Substitutions in an antibody Fv against maleylpyruvate isomerase

The target was the GST C-terminal domain of Ralstonia sp. maleylpyruvate isomerase: DADGRQRVRALAAIVGCDIHPINNRRILEYLRKTFGADEAAINAWCGTWISAGFDAYEALLAVDPKRGRYSFGDTPTLADCYLVPQVESARRFQVDLTPYPLIRAVDAACGELDAFRRAAPAAQPDSA

The starting Fv, with heavy (H:) and light (L:) chains each numbered sequentially: VH: QVQLQQSGAELVRPGTSVKMSCKAAGYSSSYDPLGWIKQRPGHGLEWIGDILPATGEANYNEKFKVKATLTADTSSVTAYMQLSSLTSEDSAIYYCTRLDQSGNRYWGQGTLVTVSA VL: DIVMTQSPSSLAMSVGQKVTLSCKSSQSLSRPGSDIQYLAWYQQKPGQSPKMLVYFASNRASGVPDRFIGSGSGTDFTLTISSVQAEDLADYFCQQSYSAPYTFGAGTKLELK

All structures and binding effects here were computed, and none was measured.

1. The first mutant combined H:Asp50Ala and H:Arg105Thr. H:Asp50, in CDR-H2, formed a salt bridge with target Arg104, while H:Arg105, in CDR-H3, only grazed target Pro101. What the pair produced was far weaker predicted binding than the baseline, the starting Fv. No reliable binding mode emerged. I suspected the lost salt bridge, though either substitution could have contributed.

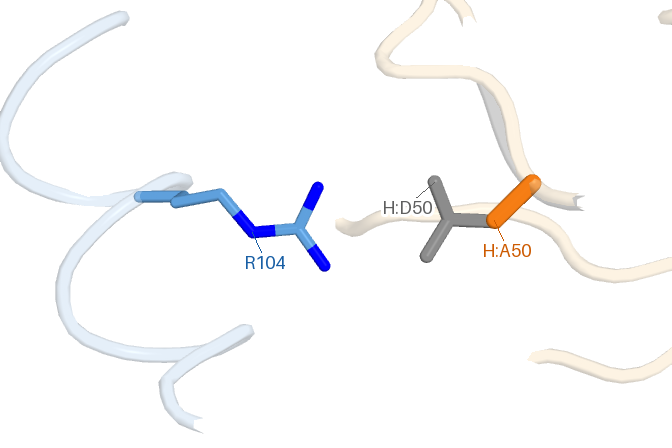
H:Asp50Ala near target Arg104, overlaid on the baseline pose, with the old side chain gray, the new one orange and the target blue. Only one of the repeated predictions is pictured each time, with dashes for its possible hydrogen bonds; the discussion ignores those that don't recur across predictions.

2. Next came H:Glu57Tyr and L:Phe56Ile. H:Glu57, in CDR-H2, lightly touched target Arg91, and L:Phe56, in CDR-L2, rested against target Ala59. The computed effect on binding was strongly negative, and both were dropped. The Fv could not be placed with confidence. Losing an acid near an arginine, or a flat ring against a helix, might each have been costly.

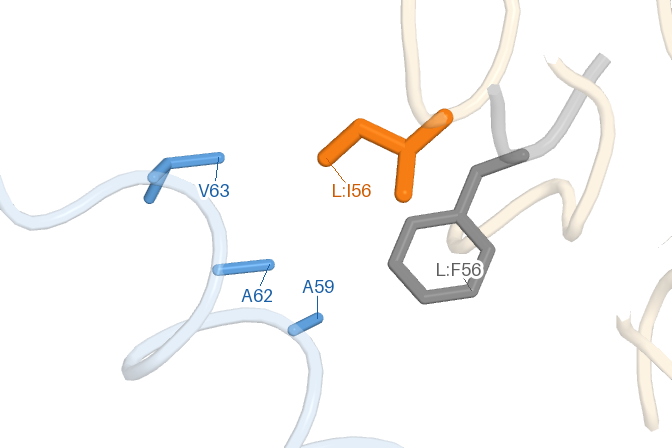
L:Phe56Ile with target Ala59, Ala62 and Val63.

3. L:Ala100Tyr enlarged a CDR-L3 residue that sat against target Thr98. I'd call it a predicted loser for binding, and the baseline stayed. The tyrosine's contacts were uncertain, but its ring may have been too bulky where a methyl group had fitted beside the target loop.

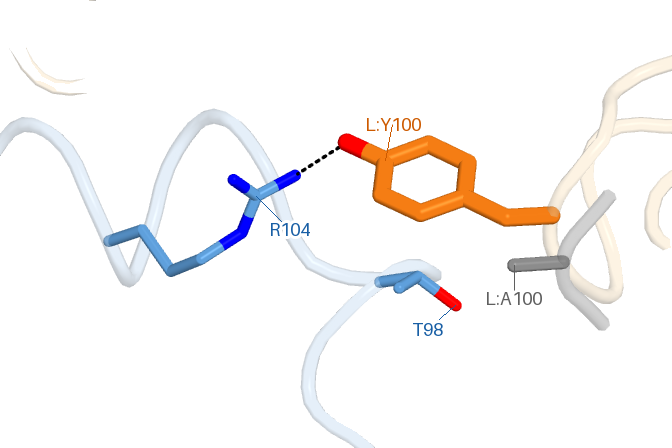
L:Ala100Tyr with target Thr98 and Arg104.

4. H:Pro33Phe was paired with L:Tyr38Asp. The CDR-H1 proline lay against target Pro101, and the CDR-L1 tyrosine both packed against and hydrogen-bonded to target Asp55. The modelled verdict was a probable large impairment, so neither was kept. No dependable pose was found. An aspartate facing target Asp55 could have been repelled, and replacing the rigid proline could have reshaped its loop.

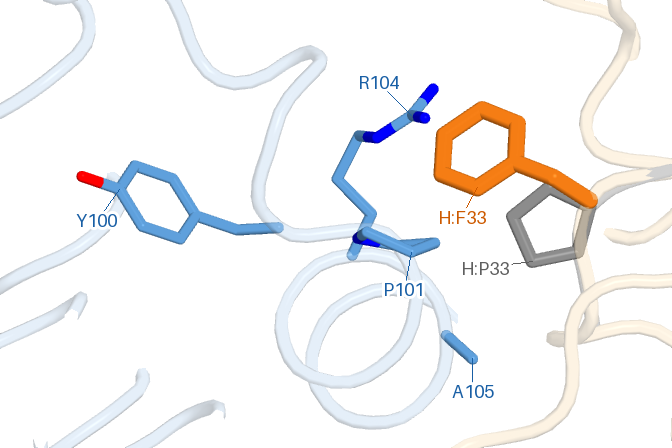
H:Pro33Phe overlaid on the baseline pose, with target Tyr100, Pro101, Arg104 and Ala105.

5. This mutant carried H:Asp32Gln and L:Ile36Arg. H:Asp32, in CDR-H1, made a salt bridge to target Arg67, and L:Ile36, in CDR-L1, leaned on target Asp55. Predicted binding deteriorated sharply versus the baseline, which stood. With the complex poorly defined, I could not tell whether neutralizing the aspartate or putting a long, charged side chain into a packing position mattered more.

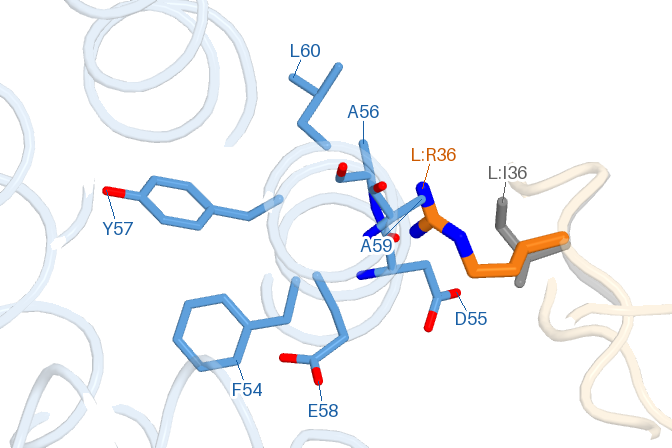
L:Ile36Arg overlaid on the baseline pose, along target Phe54 through Leu60.

6. H:Asn59Asp was tried alone, at a CDR-H2 position in contact with target Thr98. What it produced was much weaker modelled binding, and it was discarded. There were no trustworthy new contacts to inspect. Because the two side chains are almost the same size, the likely cause was the added negative charge or the loss of the amide's hydrogen-bond donor.

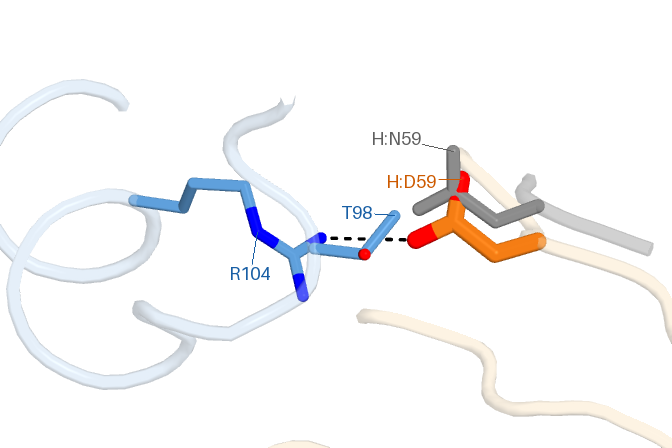
H:Asn59Asp with target Thr98 and Arg104.

7. H:Asp50Pro came with L:Ser34Ile. The aspartate was the salt-bridge partner of target Arg104, and the CDR-L1 serine sat against target Asp55 and hydrogen-bonded to it. The expected effect on binding was heavily negative, leaving the baseline unchanged. The mutant had no convincing placement. Neither new side chain could supply the old polar interaction, and proline may also have strained the backbone.

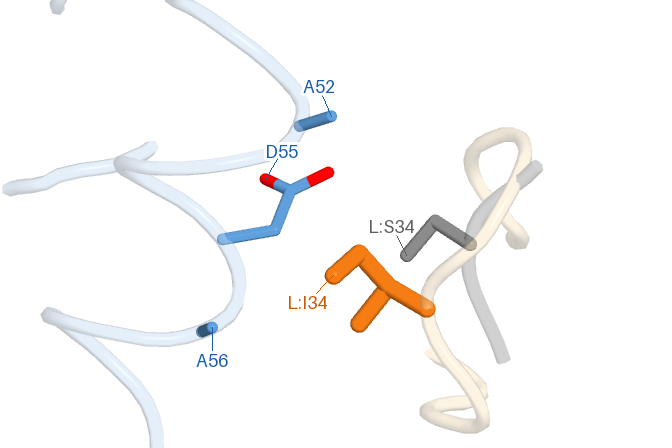
L:Ser34Ile with target Ala52, Asp55 and Ala56.

8. L:Arg31Tyr and L:Phe56Leu were tested together. L:Arg31, in CDR-L1, touched target Ser51, formed a salt bridge with target Asp55 and hydrogen-bonded to target Tyr100, while L:Phe56 covered target Ala59. I'd call this pair a predicted loser by a wide margin, and it was set aside. The binding geometry was unresolved. Removing the positive charge beside target Asp55 seemed a plausible cause, although the loss of the L:Phe56 ring could also have mattered.

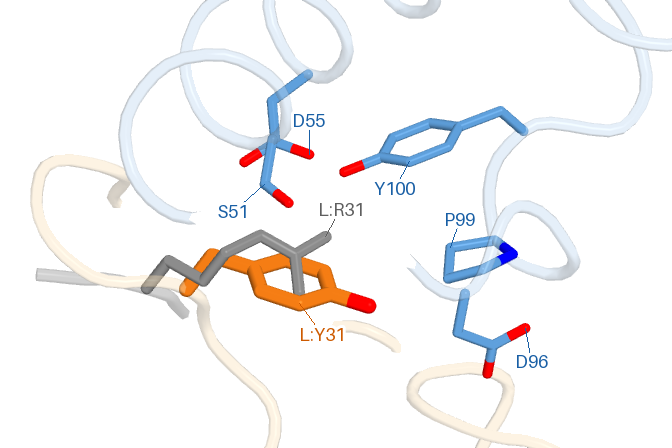
L:Arg31Tyr with target Ser51, Asp55, Asp96, Pro99 and Tyr100.

9. H:Tyr31Phe and L:Tyr102Phe each removed a hydroxyl. H:Tyr31, in CDR-H1, lay across target Arg69, Ala105, Ala108, Ala109 and Glu112, hydrogen-bonding to the last. L:Tyr102, in CDR-L3, packed against target Thr98 and hydrogen-bonded to its backbone. The computed verdict was a probable improvement, and this mutant became the baseline. Both rings kept their packing without the hydrogen bonds. At least one hydroxyl may have cost more to strip of water than its bond repaid.

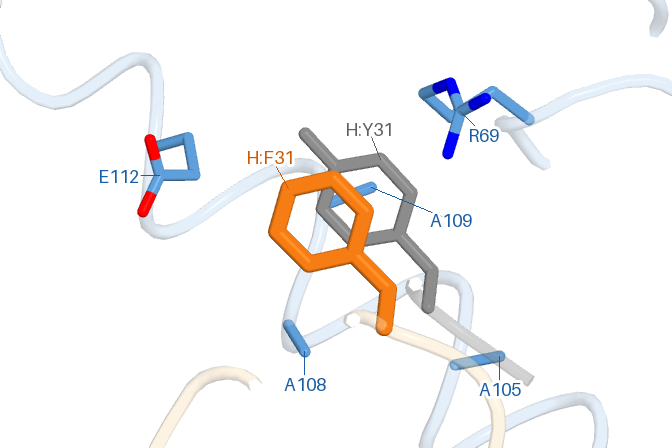
H:Tyr31Phe with target Arg69, Ala105, Ala108, Ala109 and Glu112.

10. H:Phe31Tyr restored the hydroxyl to the ring covering that alanine-rich target patch. Predicted binding held about steady versus the baseline, so H:Phe31 stayed. The tyrosine packed against the same residues but did not regain its hydrogen bond to target Glu112. This suggested that the hydroxyl mattered little here, and that the previous gain came mainly from L:Tyr102Phe.

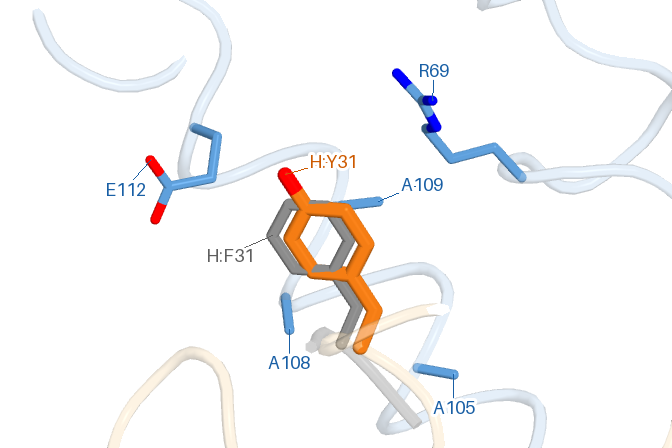
H:Phe31Tyr with target Arg69, Ala105, Ala108, Ala109 and Glu112.

11. H:Phe31Glu replaced the same ring, while H:Asn59Gln lengthened a residue that now only brushed target Thr98 and Arg104. What they produced was far weaker predicted binding, and neither was retained. H:Glu31 formed a salt bridge with target Arg69 but left the rest of the patch, and H:Gln59 packed against target Thr98. Elsewhere, H:Leu52 reached target Ala105, but H:Pro33, H:Trp47 and H:Leu99 lost their packing against target Arg104, Thr98 and Pro101, respectively. The salt bridge probably could not replace the nonpolar cover, though the glutamine may have shared the blame.

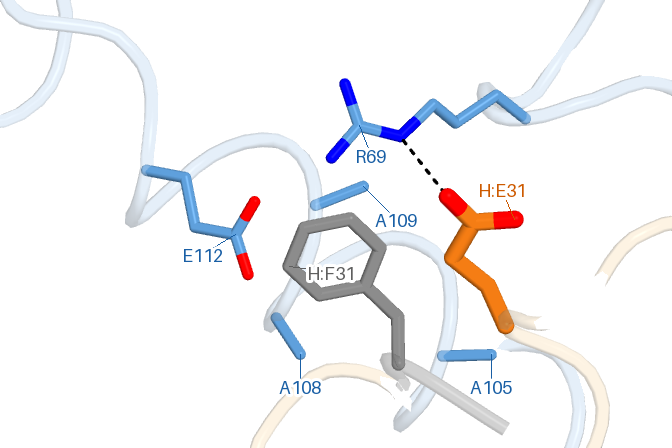
H:Phe31Glu with target Arg69, Ala105, Ala108, Ala109 and Glu112.

12. H:Asp50Ala returned on its own, removing the acid paired with target Arg104. Its modelled effect on binding was negative, so the aspartate stayed. The Fv adopted a different pose, with H:Ala50 against target Phe116. I inferred that the salt bridge helped hold the original orientation, which also fitted mutants 1 and 7.

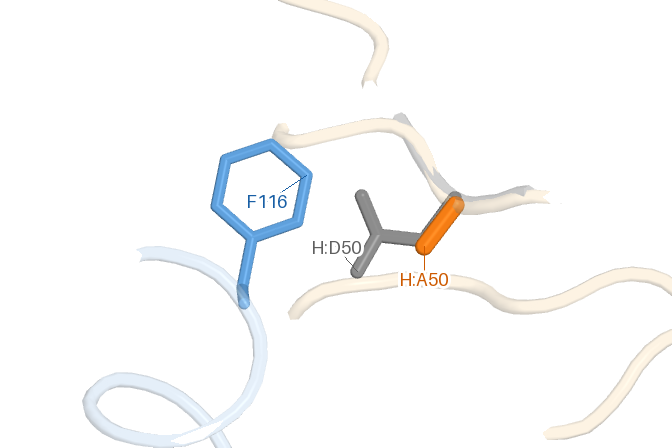
H:Asp50Ala near target Phe116, with the baseline Fv overlaid on the mutant's pose.

13. H:Ser30Lys changed a CDR-H1 residue that had no consistent contact with the target. I'd call it a predicted winner for binding, and it joined the baseline. The lysine formed a salt bridge with target Glu112. Its length and charge probably let it reach an acid at the edge of the patch covered by H:Phe31.

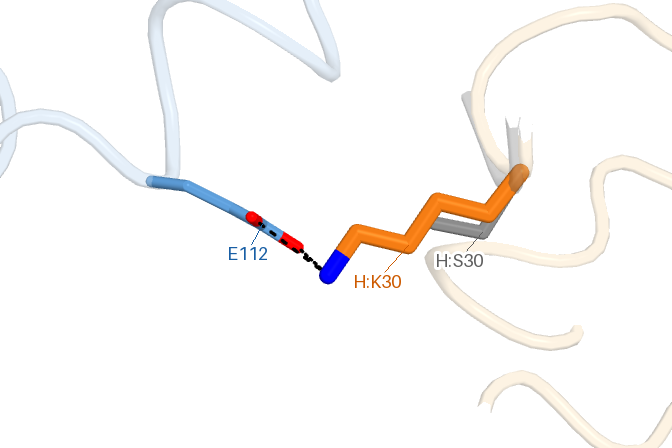
H:Ser30Lys with target Glu112.

14. H:Gly103Ala was combined with L:Tyr38Trp. The CDR-H3 glycine scarcely reached target Ala62, and the tyrosine packed against and hydrogen-bonded to target Asp55. The prediction was a probable improvement over the baseline, and both were kept. H:Ala103 settled against target Ala62, while L:Trp38 preserved the Asp55 interactions and extended onto target Glu58 and Tyr100. H:Leu52 also gained packing against target Arg104, as did L:Phe56 against target Ala62. The added methyl and the larger ring, still a hydrogen-bond donor, likely filled the interface better, but their contributions were not separated.

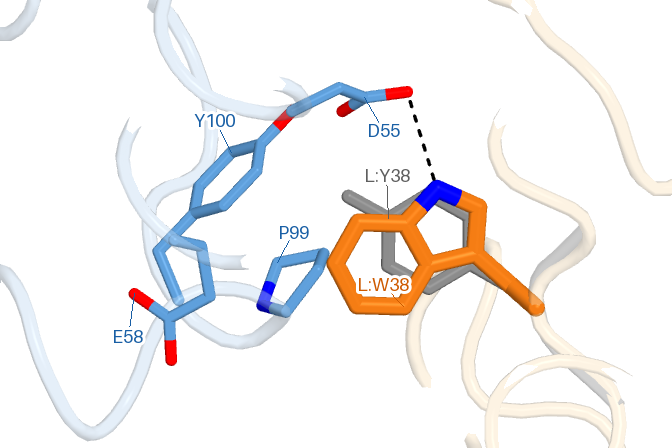
L:Tyr38Trp with target Asp55, Glu58, Pro99 and Tyr100.

Mutant 14 was the best overall, with far better predicted binding than the starting Fv. It carried H:Ser30Lys, H:Tyr31Phe, H:Gly103Ala, L:Tyr38Trp and L:Tyr102Phe.

Its sequence was: VH: QVQLQQSGAELVRPGTSVKMSCKAAGYSSKFDPLGWIKQRPGHGLEWIGDILPATGEANYNEKFKVKATLTADTSSVTAYMQLSSLTSEDSAIYYCTRLDQSANRYWGQGTLVTVSA VL: DIVMTQSPSSLAMSVGQKVTLSCKSSQSLSRPGSDIQWLAWYQQKPGQSPKMLVYFASNRASGVPDRFIGSGSGTDFTLTISSVQAEDLADYFCQQSYSAPFTFGAGTKLELK

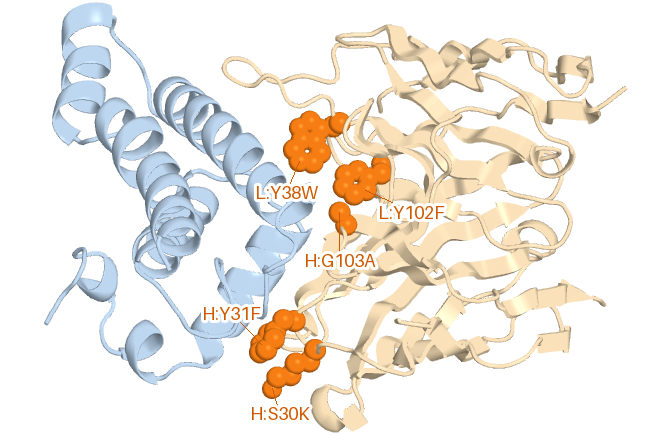
The whole final complex, with the target pale blue, the Fv pale orange and the substituted side chains as orange spheres.

For this target, the predictions favored an aromatic ring at H:31 over target Ala105, Ala108 and Ala109, a lysine at H:30 for target Glu112, and an aspartate at H:50 for target Arg104. Around target Asp55, they favored a cluster of hydrogen-bond donors, L:Arg31, L:Ser34 and L:Trp38, though none was tested alone. Beside target Thr98, they preferred a small residue at L:100, neutral asparagine at H:59 and phenylalanine at L:102. The best model also had nonpolar cover over target Ala59 and Ala62, from L:Phe56 and H:Ala103, and over target Pro101, from H:Pro33 and H:Leu99.

The clearest things to avoid, by these predictions, were removing the H:50 acid, adding an acid at H:59 and putting a bulky ring at L:100. On the weaker evidence of paired substitutions, they also disfavored acids at H:31 or L:38 and aliphatic replacements for L:Phe56.